Side-chain replacements in a minibinder against RecO

The target is the DNA repair protein RecO from Flavobacteriales.

Target sequence: MDITTRGFVLSAVKYGDTRLILRIYTQEFGLRSFIVGNAFAKNKSAALYFPLASVEVFFRLKNNSTLVNAKQLSAANYFHTIHVNPVKSTMVMFLAEVMQMVLKEEESNTLLYRYLEENLIRFDEREKNYADFHLWFLMQLTKFLGFFPNIEAMEQDYFDLENGVFTSESVHVEHLTQTQTQLWKALLQLDFREKQSSAFNQSQRRELLHLLMKYYQIHLPNFFQPKSLEVLHEIFS

Starting binder sequence: MEKTFKKIKELFKKNGQEYLFDWLPKLMKGMRKFEKEGGAKKGDKVLKLIINHLLHKYFFNDEDVKEILS

Modelled complex:
């Protein structure tokens, strides 16, 4: 059965001299792997292979097959800034690496796909004050991963990363400091879609990213620090 | 940073990847803007890091990337 679906490229790996294997988070079929033949031919666009490129893939769905040939690959959304603005490119490299670790194979989620698509289009169109994007994106992504912070006691002075709750200082040991908790609250209250100015300075963004990586590590057993984090630290330093 | 861009362009030609030529001038424009906005001493380092994470695993072999990063 021949299928067309939209997706976002999470990774591309060389497969012999002329082929790539793309991992694509698809709208209707979740995360799937595709072989792209003649990937470097002059009629192919390399922009389709970049991290979080928006693509449409035409393929034949086969039972129990985890790797299929992409019969056609084309742009679904044309991004104008993401892959040529160094800051944005670095952010999407990082986000693609995170998503590759946290998304499940073949599990589709229509709300998650819409979240990704709408916010990447918005990010591409945002001309300035976009440095908070990846922080906001990662916080909101935890809603789809099942560990979004519980905000019922948000007035409390500390946040317990392990249990995902706000707390008063108690005998338990693995909580954020008061200062870190205030940053965490500010991130939870941020809506990147509505706020047109930067919410955080460089030092605050670095701290929040550290806390988010720790939060992901606590709640996702196979999550490890993304390699692209090095590039983020350099570009914002 | 200009030397690094020249190396990348030459490797695209060597590897038959001329389809990337339209992208490279746009990236160069973005990198120049990044340098003007306070990134001047980091521009070449950032470009090389982007190459290592974006281009290395997708488009070049390890030897080509080492030459660019040198």
């Amino acid at each position: 059965m021949d299928i067309t679906t939209r997706g976002f490229v999470l990774s591309a790996v060389k497969y012999g001299d002329t082929r790539l294997i793309l991992r694509i988070y698809t709208q209707e079929f979740g995360l799937r792997s595709f072989i792209v033949g003649n990937a470097f031919a002059k009629n192919k666009s390399a922009a389709l292979y970049f991290p979080l490129a928006s693509v449409e893939v035409f393929f034949r769905l086969k039972n129990n097959s985890t790797l299929v040939n992409a019969k056609q690959l084309s742009a679904a959304n044309y991004f104008h800034t993401i892959h040529v603005n160094p800051v944005k490119s670095t952010m999407v490299m990082f986000l693609a690496e995170v998503m590759q670790m946290v998304l499940k194979e073949e599990e589709s989620n229509t709300l998650l796909y819409r979240y990704l698509e709408e916010n990447l289009i918005r990010f591409d169109e945002r001309e300035k004050n976009y440095a908070d994007f990846h922080l906001w994106f990662l916080m909101q992504l935890t809603k789809f991963l099942g560990f979004f912070p519980n905000i019922e006691a948000m007035e409390q002075d500390y946040f317990d990363l392990e249990n995902g709750v706000f707390t008063s200082e108690s005998v338990h040991v693995e909580h954020l400091t008061q200062t870190q908790t205030q940053l965490w609250k500010a991130l939870l209250q941020l809506d990147f879609r509505e706020k047109q100015s930067s919410a955080f300075n460089q030092s605050q963004r670095r701290e929040l990213l550290h806390l988010l990586m720790k939060y992901y590590q606590i709640h996702l057993p196979n999550f490890f620090q993304p390699k692209s984090l090095e590039v983020l630290h350099e570009i914002f330093s | 940073m200009e030397k690094t861009f020249k190396k990348i362009k030459e490797l695209f030609k060597k590897n038959g990847q001329e389809y990337l030529f339209d992208w490279l001038p746009k990236l160069m424009k973005g990198m120049r803007k990044f340098e003007k906005e306070g990134g001047a001493k980091k521009g070449d380092k950032v470009l090389k890091l982007i190459i290592n994470h974006l281009l290395h695993k997708y488009f070049f072999n390890d030897e080509d990337v080492k030459e660019i990063l040198s």

All structures and outcomes here come from computation, and none has been measured.

1. The first variant is Y58→F, in a binder loop where the tyrosine rests against target S11, A12 and P51. The replacement is predicted to be neutral, so the starting design stays. F58 touches target A12, Y49 and F50, and binder K57 gains a backbone hydrogen bond with target K14. The tyrosine's hydroxyl appears dispensable.

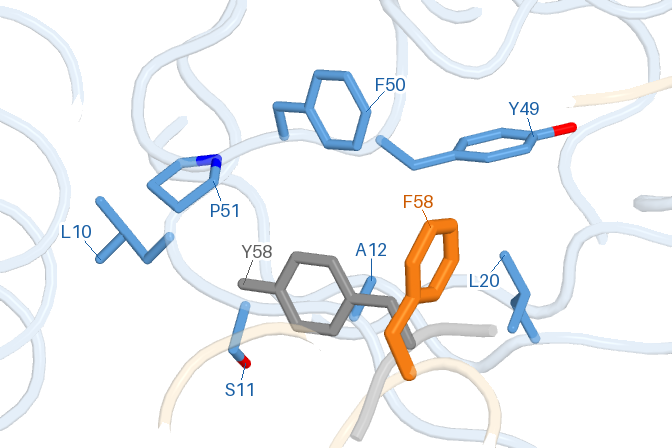
Y58→F is shown with the old side chain gray, the new one orange, and target residues including A12, Y49 and F50 blue. Only one of the repeated predictions is pictured each time, with dashes for its possible hydrogen bonds; the text counts only contacts that most of the models share.

2. W23→V + F59→W changes two aromatic residues. W23, in helix 2, contacts target F50 and hydrogen-bonds to the H83 backbone, while loop residue F59 meets target F40, Y49 and F50. Predicted affinity falls sharply, and the pair is dropped. The binder cannot be placed reliably, so losing the tryptophan at 23 and crowding position 59 both remain possible causes.

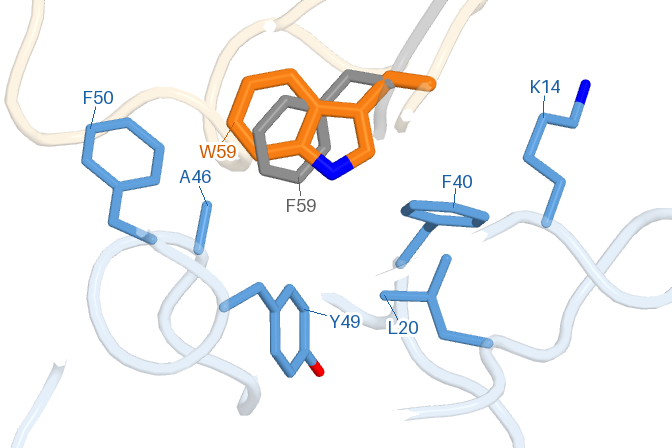
F59→W is shown near target F40, Y49 and F50.

3. In helix 3, V46→I + L47→F replaces a valine touching target I235 and a leucine with no stable target contact. The pair is predicted to be harmless but offers no gain and is not kept. I46 touches target E234 and I235, while F47 stays off the interface. Isoleucine probably fits because it branches as valine does.

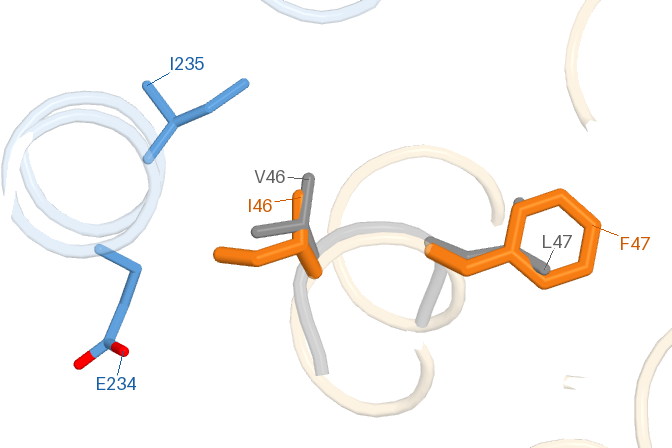
V46→I + L47→F is drawn with target E234 and I235.

4. L20→F + F34→I alters helix 2, where L20 contacts target A46 and F34 spans target P86, V87 and I235. This variant is a poorer predicted binder and is set aside. F20 adds target F50, but I34 retains only P86, and binder L27 and I50 lose nonpolar contacts. The shorter reach at 34 may be responsible, though neither replacement is tested alone.

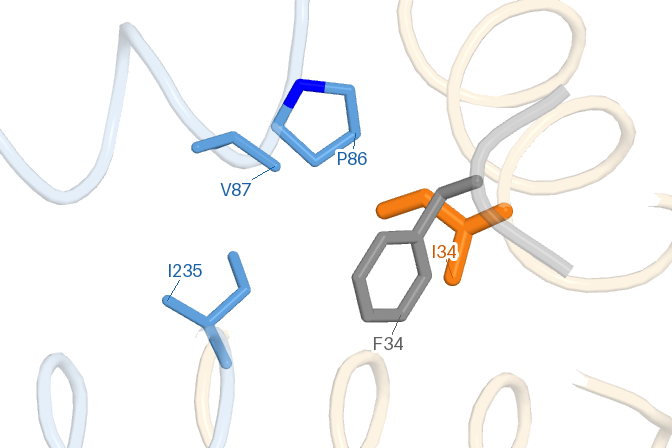
F34→I appears beside target P86, V87 and I235.

5. L54→G removes a helix 3 side chain that lies against target F50 and P51. Predicted affinity is essentially unchanged, and leucine stays. G54 only grazes target M93, while binder L55 picks up target Y49 and binder Y19 shifts to target A41 and K42. These adjustments may offset the loss.

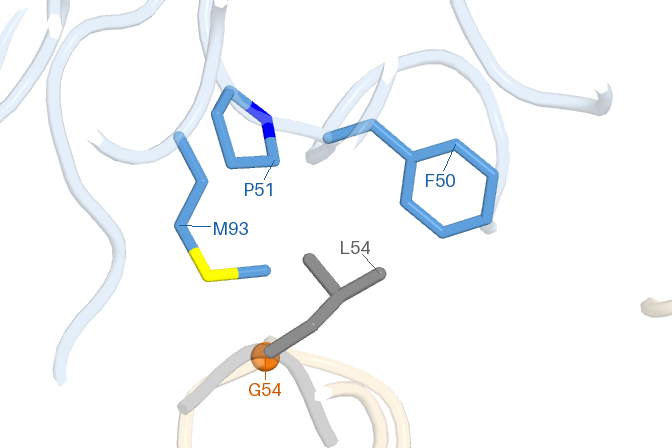
L54→G is shown with target F50, P51 and M93.

6. L49→R + I50→Y replaces helix 3 neighbours, the first touching target V231 and E234, the second target P86. The combination is predicted to be strongly deleterious and is discarded. No dependable bound arrangement emerges. Arginine could in principle pair with the glutamate, but a charge and a bulky ring may fit poorly on this largely nonpolar surface.

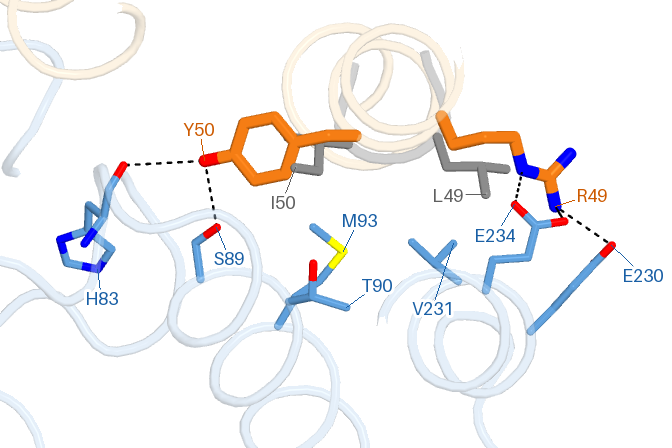
L49→R + I50→Y is drawn near target T90, M93, V231 and E234.

7. K26→L replaces a helix 2 lysine that leans on target V84. Predicted affinity falls, so lysine is retained. The modelled complex is too uncertain for contacts to explain why. Lysine may suit a partly exposed site, offering a nonpolar stem to the valine and a charged tip to water.

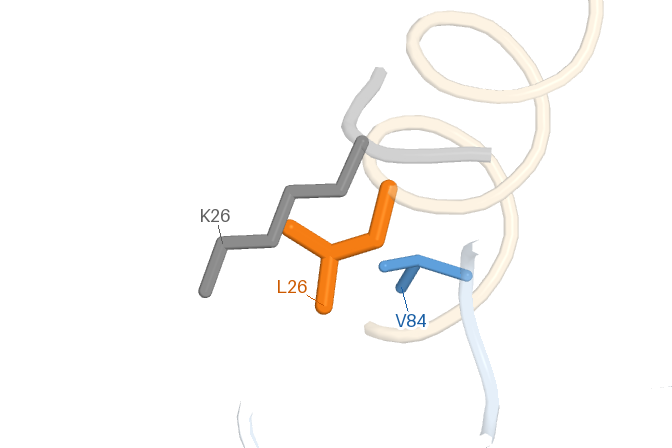
K26→L appears next to target V84.

8. V46→M returns to the valine beside target I235. The replacement is predicted to be harmful and is not kept. The binder's placement becomes uncertain, but the contrast with isoleucine suggests that a long, flexible chain fits less well than a compact, branched one.

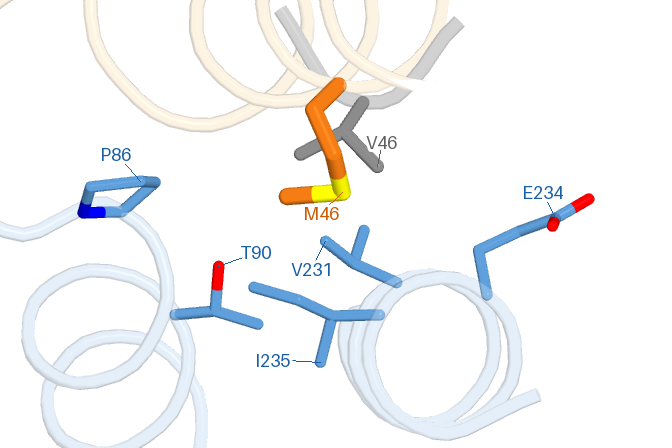
V46→M is shown among target P86, T90, V231, E234 and I235.

9. L27→F changes a helix 2 leucine that contacts target V84. The variant is a better predicted binder and becomes the best design so far. F27 reaches both V84 and P86 on the target, and binder L49 gains target E230, although binder I50 loses target P86. The broader ring probably covers this nonpolar patch more fully.

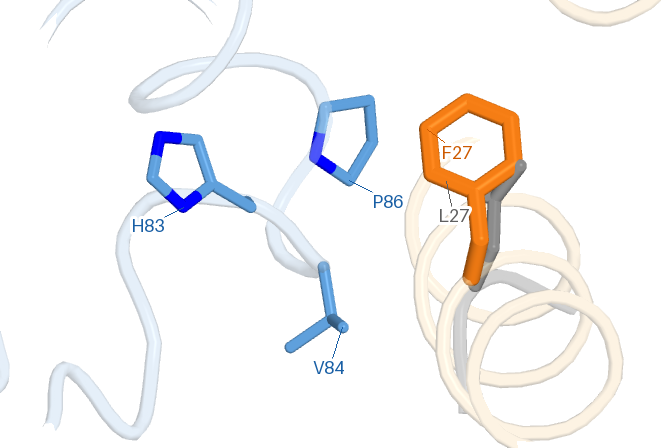
L27→F is drawn beside target H83, V84 and P86.

10. With F27 in place, V46→Y replaces a valine that now touches target E234 and I235. This is predicted to be deleterious, and valine stays. Y46 contacts target P86, T90, V231 and I235, and hydrogen-bonds to T90 and the P86 backbone. These added contacts do not explain the decline; accommodating the ring and stripping water from its hydroxyl may cost more than they return.

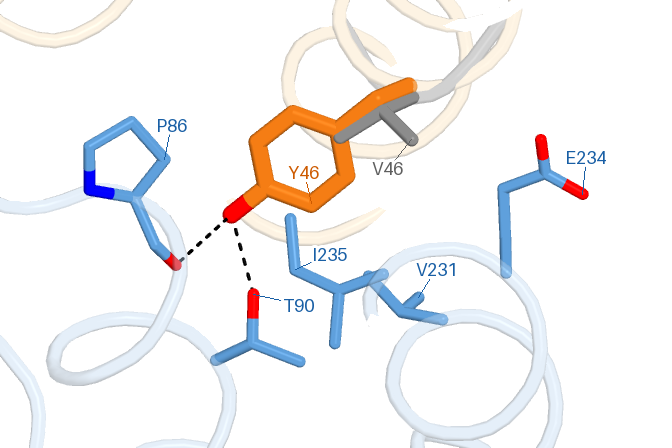
V46→Y appears with target P86, T90, V231 and I235.

11. W23→Y + K42→Q changes the tryptophan that engages target F50 and H83, and a helix 3 lysine that touches target I235 and hydrogen-bonds to the S237 backbone. Predicted affinity falls steeply, and neither is kept. Y23 touches only target A47, Q42 makes no lasting contact, and binder F34 loses target P86. Losing both backbone hydrogen bonds is a plausible cause, though the two effects cannot be separated.

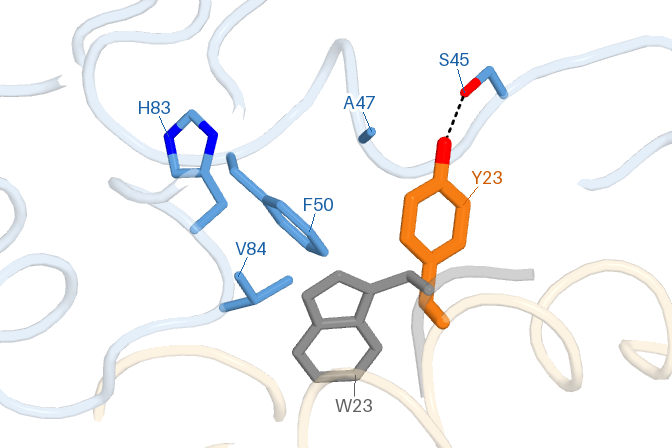
W23→Y is shown near target A47, F50 and H83.

12. F27→S replaces the ring lying across target V84 and P86. The variant is a far poorer predicted binder, so phenylalanine remains. No trustworthy complex is obtained. Small, polar serine presumably cannot cover a patch that leucine covers partly and phenylalanine more fully.

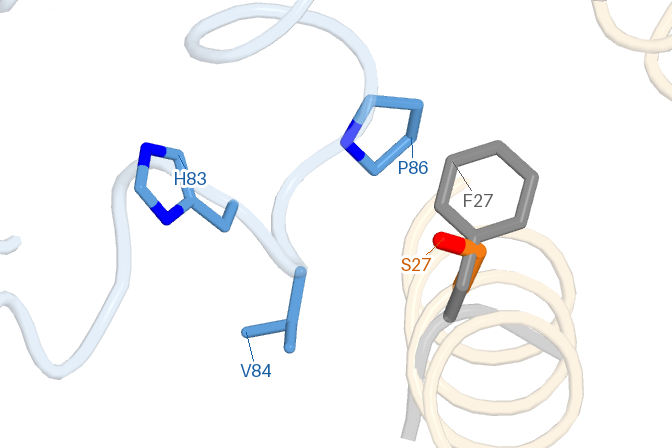
F27→S is drawn with target H83, V84 and P86.

13. F12→I + Y19→F pairs a helix 1 position lacking stable target contact with a helix 2 tyrosine touching target F40 and A46. Predicted affinity rises sharply, and both replacements join the best design so far. F19 keeps those partners and adds target K44, S45 and Y49, while I12 remains off the interface. Binder Q17 gains target F40, and binder H53 contacts target M93 and hydrogen-bonds to E230. Without its hydroxyl the ring at 19 may settle more closely, but I12 could also contribute through the binder's fold.

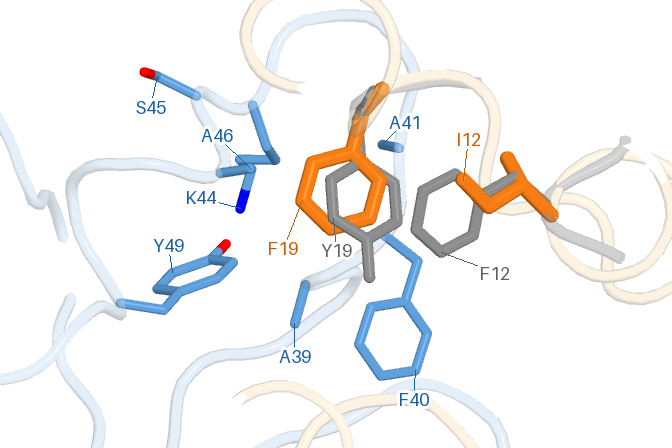
F12→I + Y19→F is shown with target F40, K44, S45, A46 and Y49.

14. F34→G removes the helix 2 ring that spans target P86, V87 and I235. It is predicted to be harmful and is dropped. G34 holds none of those contacts. As with isoleucine here, lost coverage is a likely cause, and glycine may also loosen the helix.

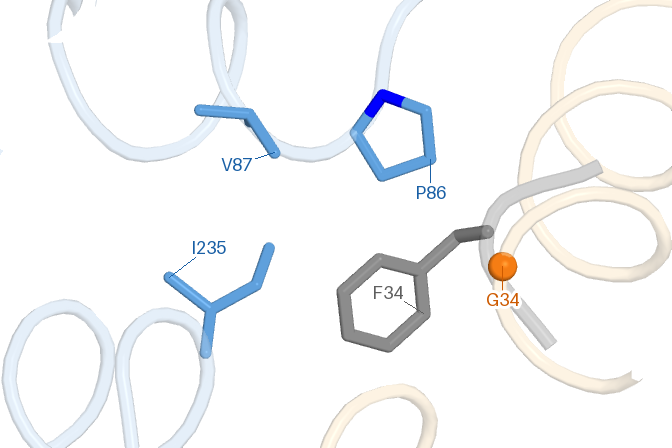
F34→G appears alongside target P86, V87 and I235.

15. Y58→A shortens the loop tyrosine, now against target A12, F50 and P51. The replacement is predicted to be beneficial and is carried forward. A58 touches only target A12, so contacts alone do not account for the gain. Since phenylalanine made little difference earlier, the loop may simply sit more easily without a ring here.

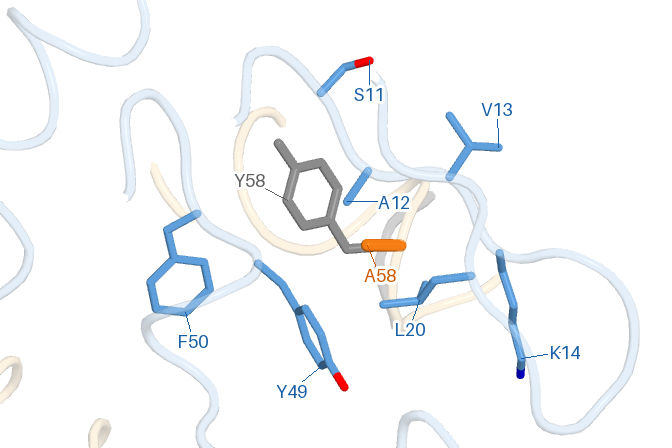
Y58→A is drawn near target A12, K14, Y49 and F50.

16. V46→K puts a positive charge where valine meets target E234 and I235. This is predicted to be very harmful and is rejected. K46 touches target E234 without forming a salt bridge and hydrogen-bonds to the S237 backbone, but loses I235. Binder F27 also loses target V84. Together with methionine and tyrosine, this suggests that the position needs a compact nonpolar side chain.

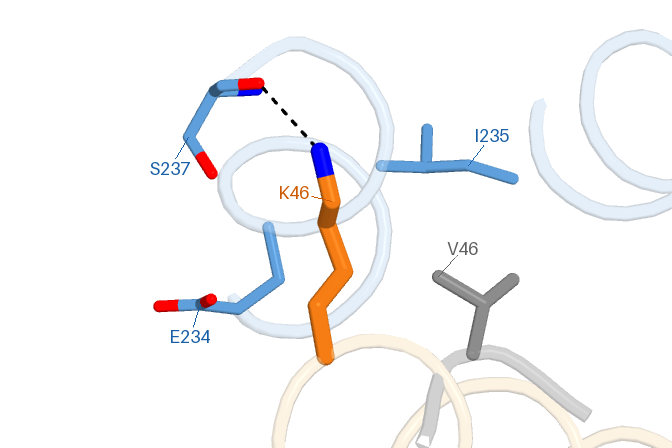
V46→K is shown with target E234, I235 and S237, the old binder overlaid on the new pose.

17. G38→N + N52→A changes positions in helices 2 and 3, neither in stable contact with the target. Predicted affinity rises, making this the best design so far. Both new residues stay off the interface, while binder K42 gains contact with target I235 and binder L49 loses target E230. The contacts offer no clear explanation; alanine's preference for helices may help, but its effect is not isolated.

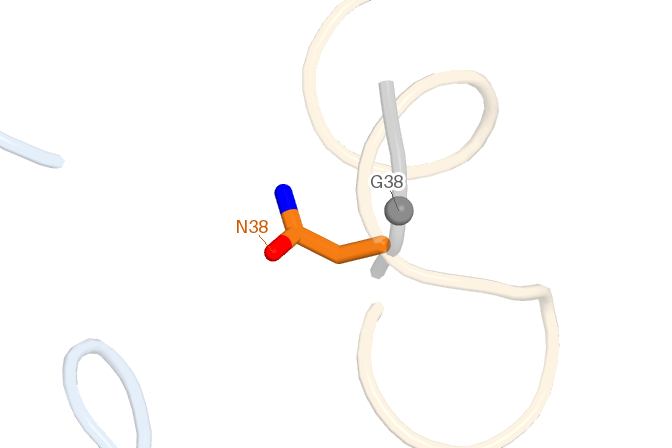
G38→N is shown with no target residue close enough to draw.

18. I50→L rearranges the branching of a helix 3 side chain touching target P86 and M93. Predicted affinity holds steady, and isoleucine stays. L50 keeps both partners, suggesting that either medium-sized aliphatic residue fits.

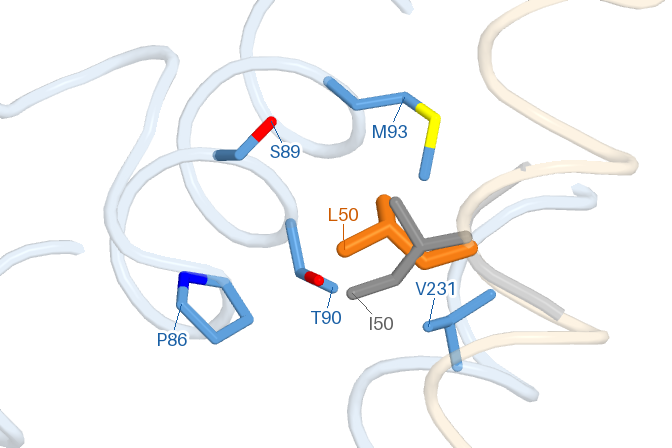
I50→L appears among target P86, T90 and M93.

The best design overall is variant 17, a far better predicted binder than the start, with a confidently modelled interface. It carries F12→I + Y19→F + L27→F + G38→N + N52→A + Y58→A.

Final sequence: MEKTFKKIKELIKKNGQEFLFDWLPKFMKGMRKFEKENGAKKGDKVLKLIIAHLLHKAFFNDEDVKEILS

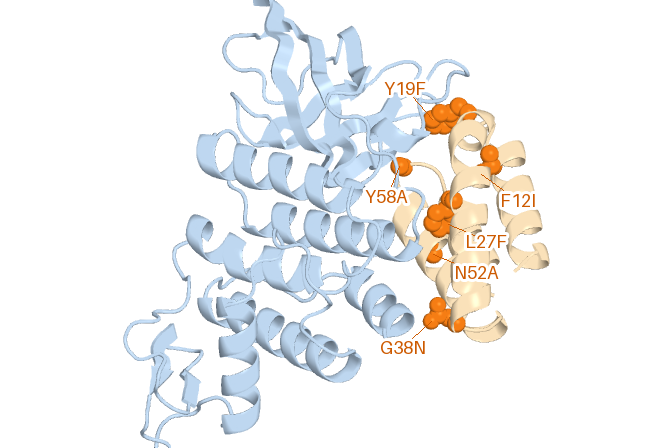
The final complex is shown with the target pale blue, the binder pale orange, and side chains that differ from the start as orange spheres.

Against RecO, the predictions favor aromatic side chains over two largely nonpolar patches. Binder F19, W23 and F59 cover the region around target F40, Y49 and F50, with W23 also bonding to the target H83 backbone, although the evidence for all three comes from paired replacements. Binder F27 and F34, accompanied by M31, cover target V84, P86 and V87. Shrinking either ring is disfavored, and at neighbouring binder position 26 lysine is preferred to leucine.

Along helix 3, the predictions favor valine or isoleucine at 46 against target I235, and isoleucine or leucine at 50 against target P86 and M93, with binder L49 resting on target V231. Polar contacts flank these in the model: binder K42 bonds to the target backbone at I235 and S237, binder K45 forms a salt bridge with target E234, and binder H53 bonds to target E230.

Elsewhere, bulk matters less: binder position 54 tolerates glycine, and 58 does better with alanine than tyrosine. The predictions argue against long, bulky or charged residues at 46, arginine at 49 combined with tyrosine at 50, and assuming that extra contacts alone make a better design.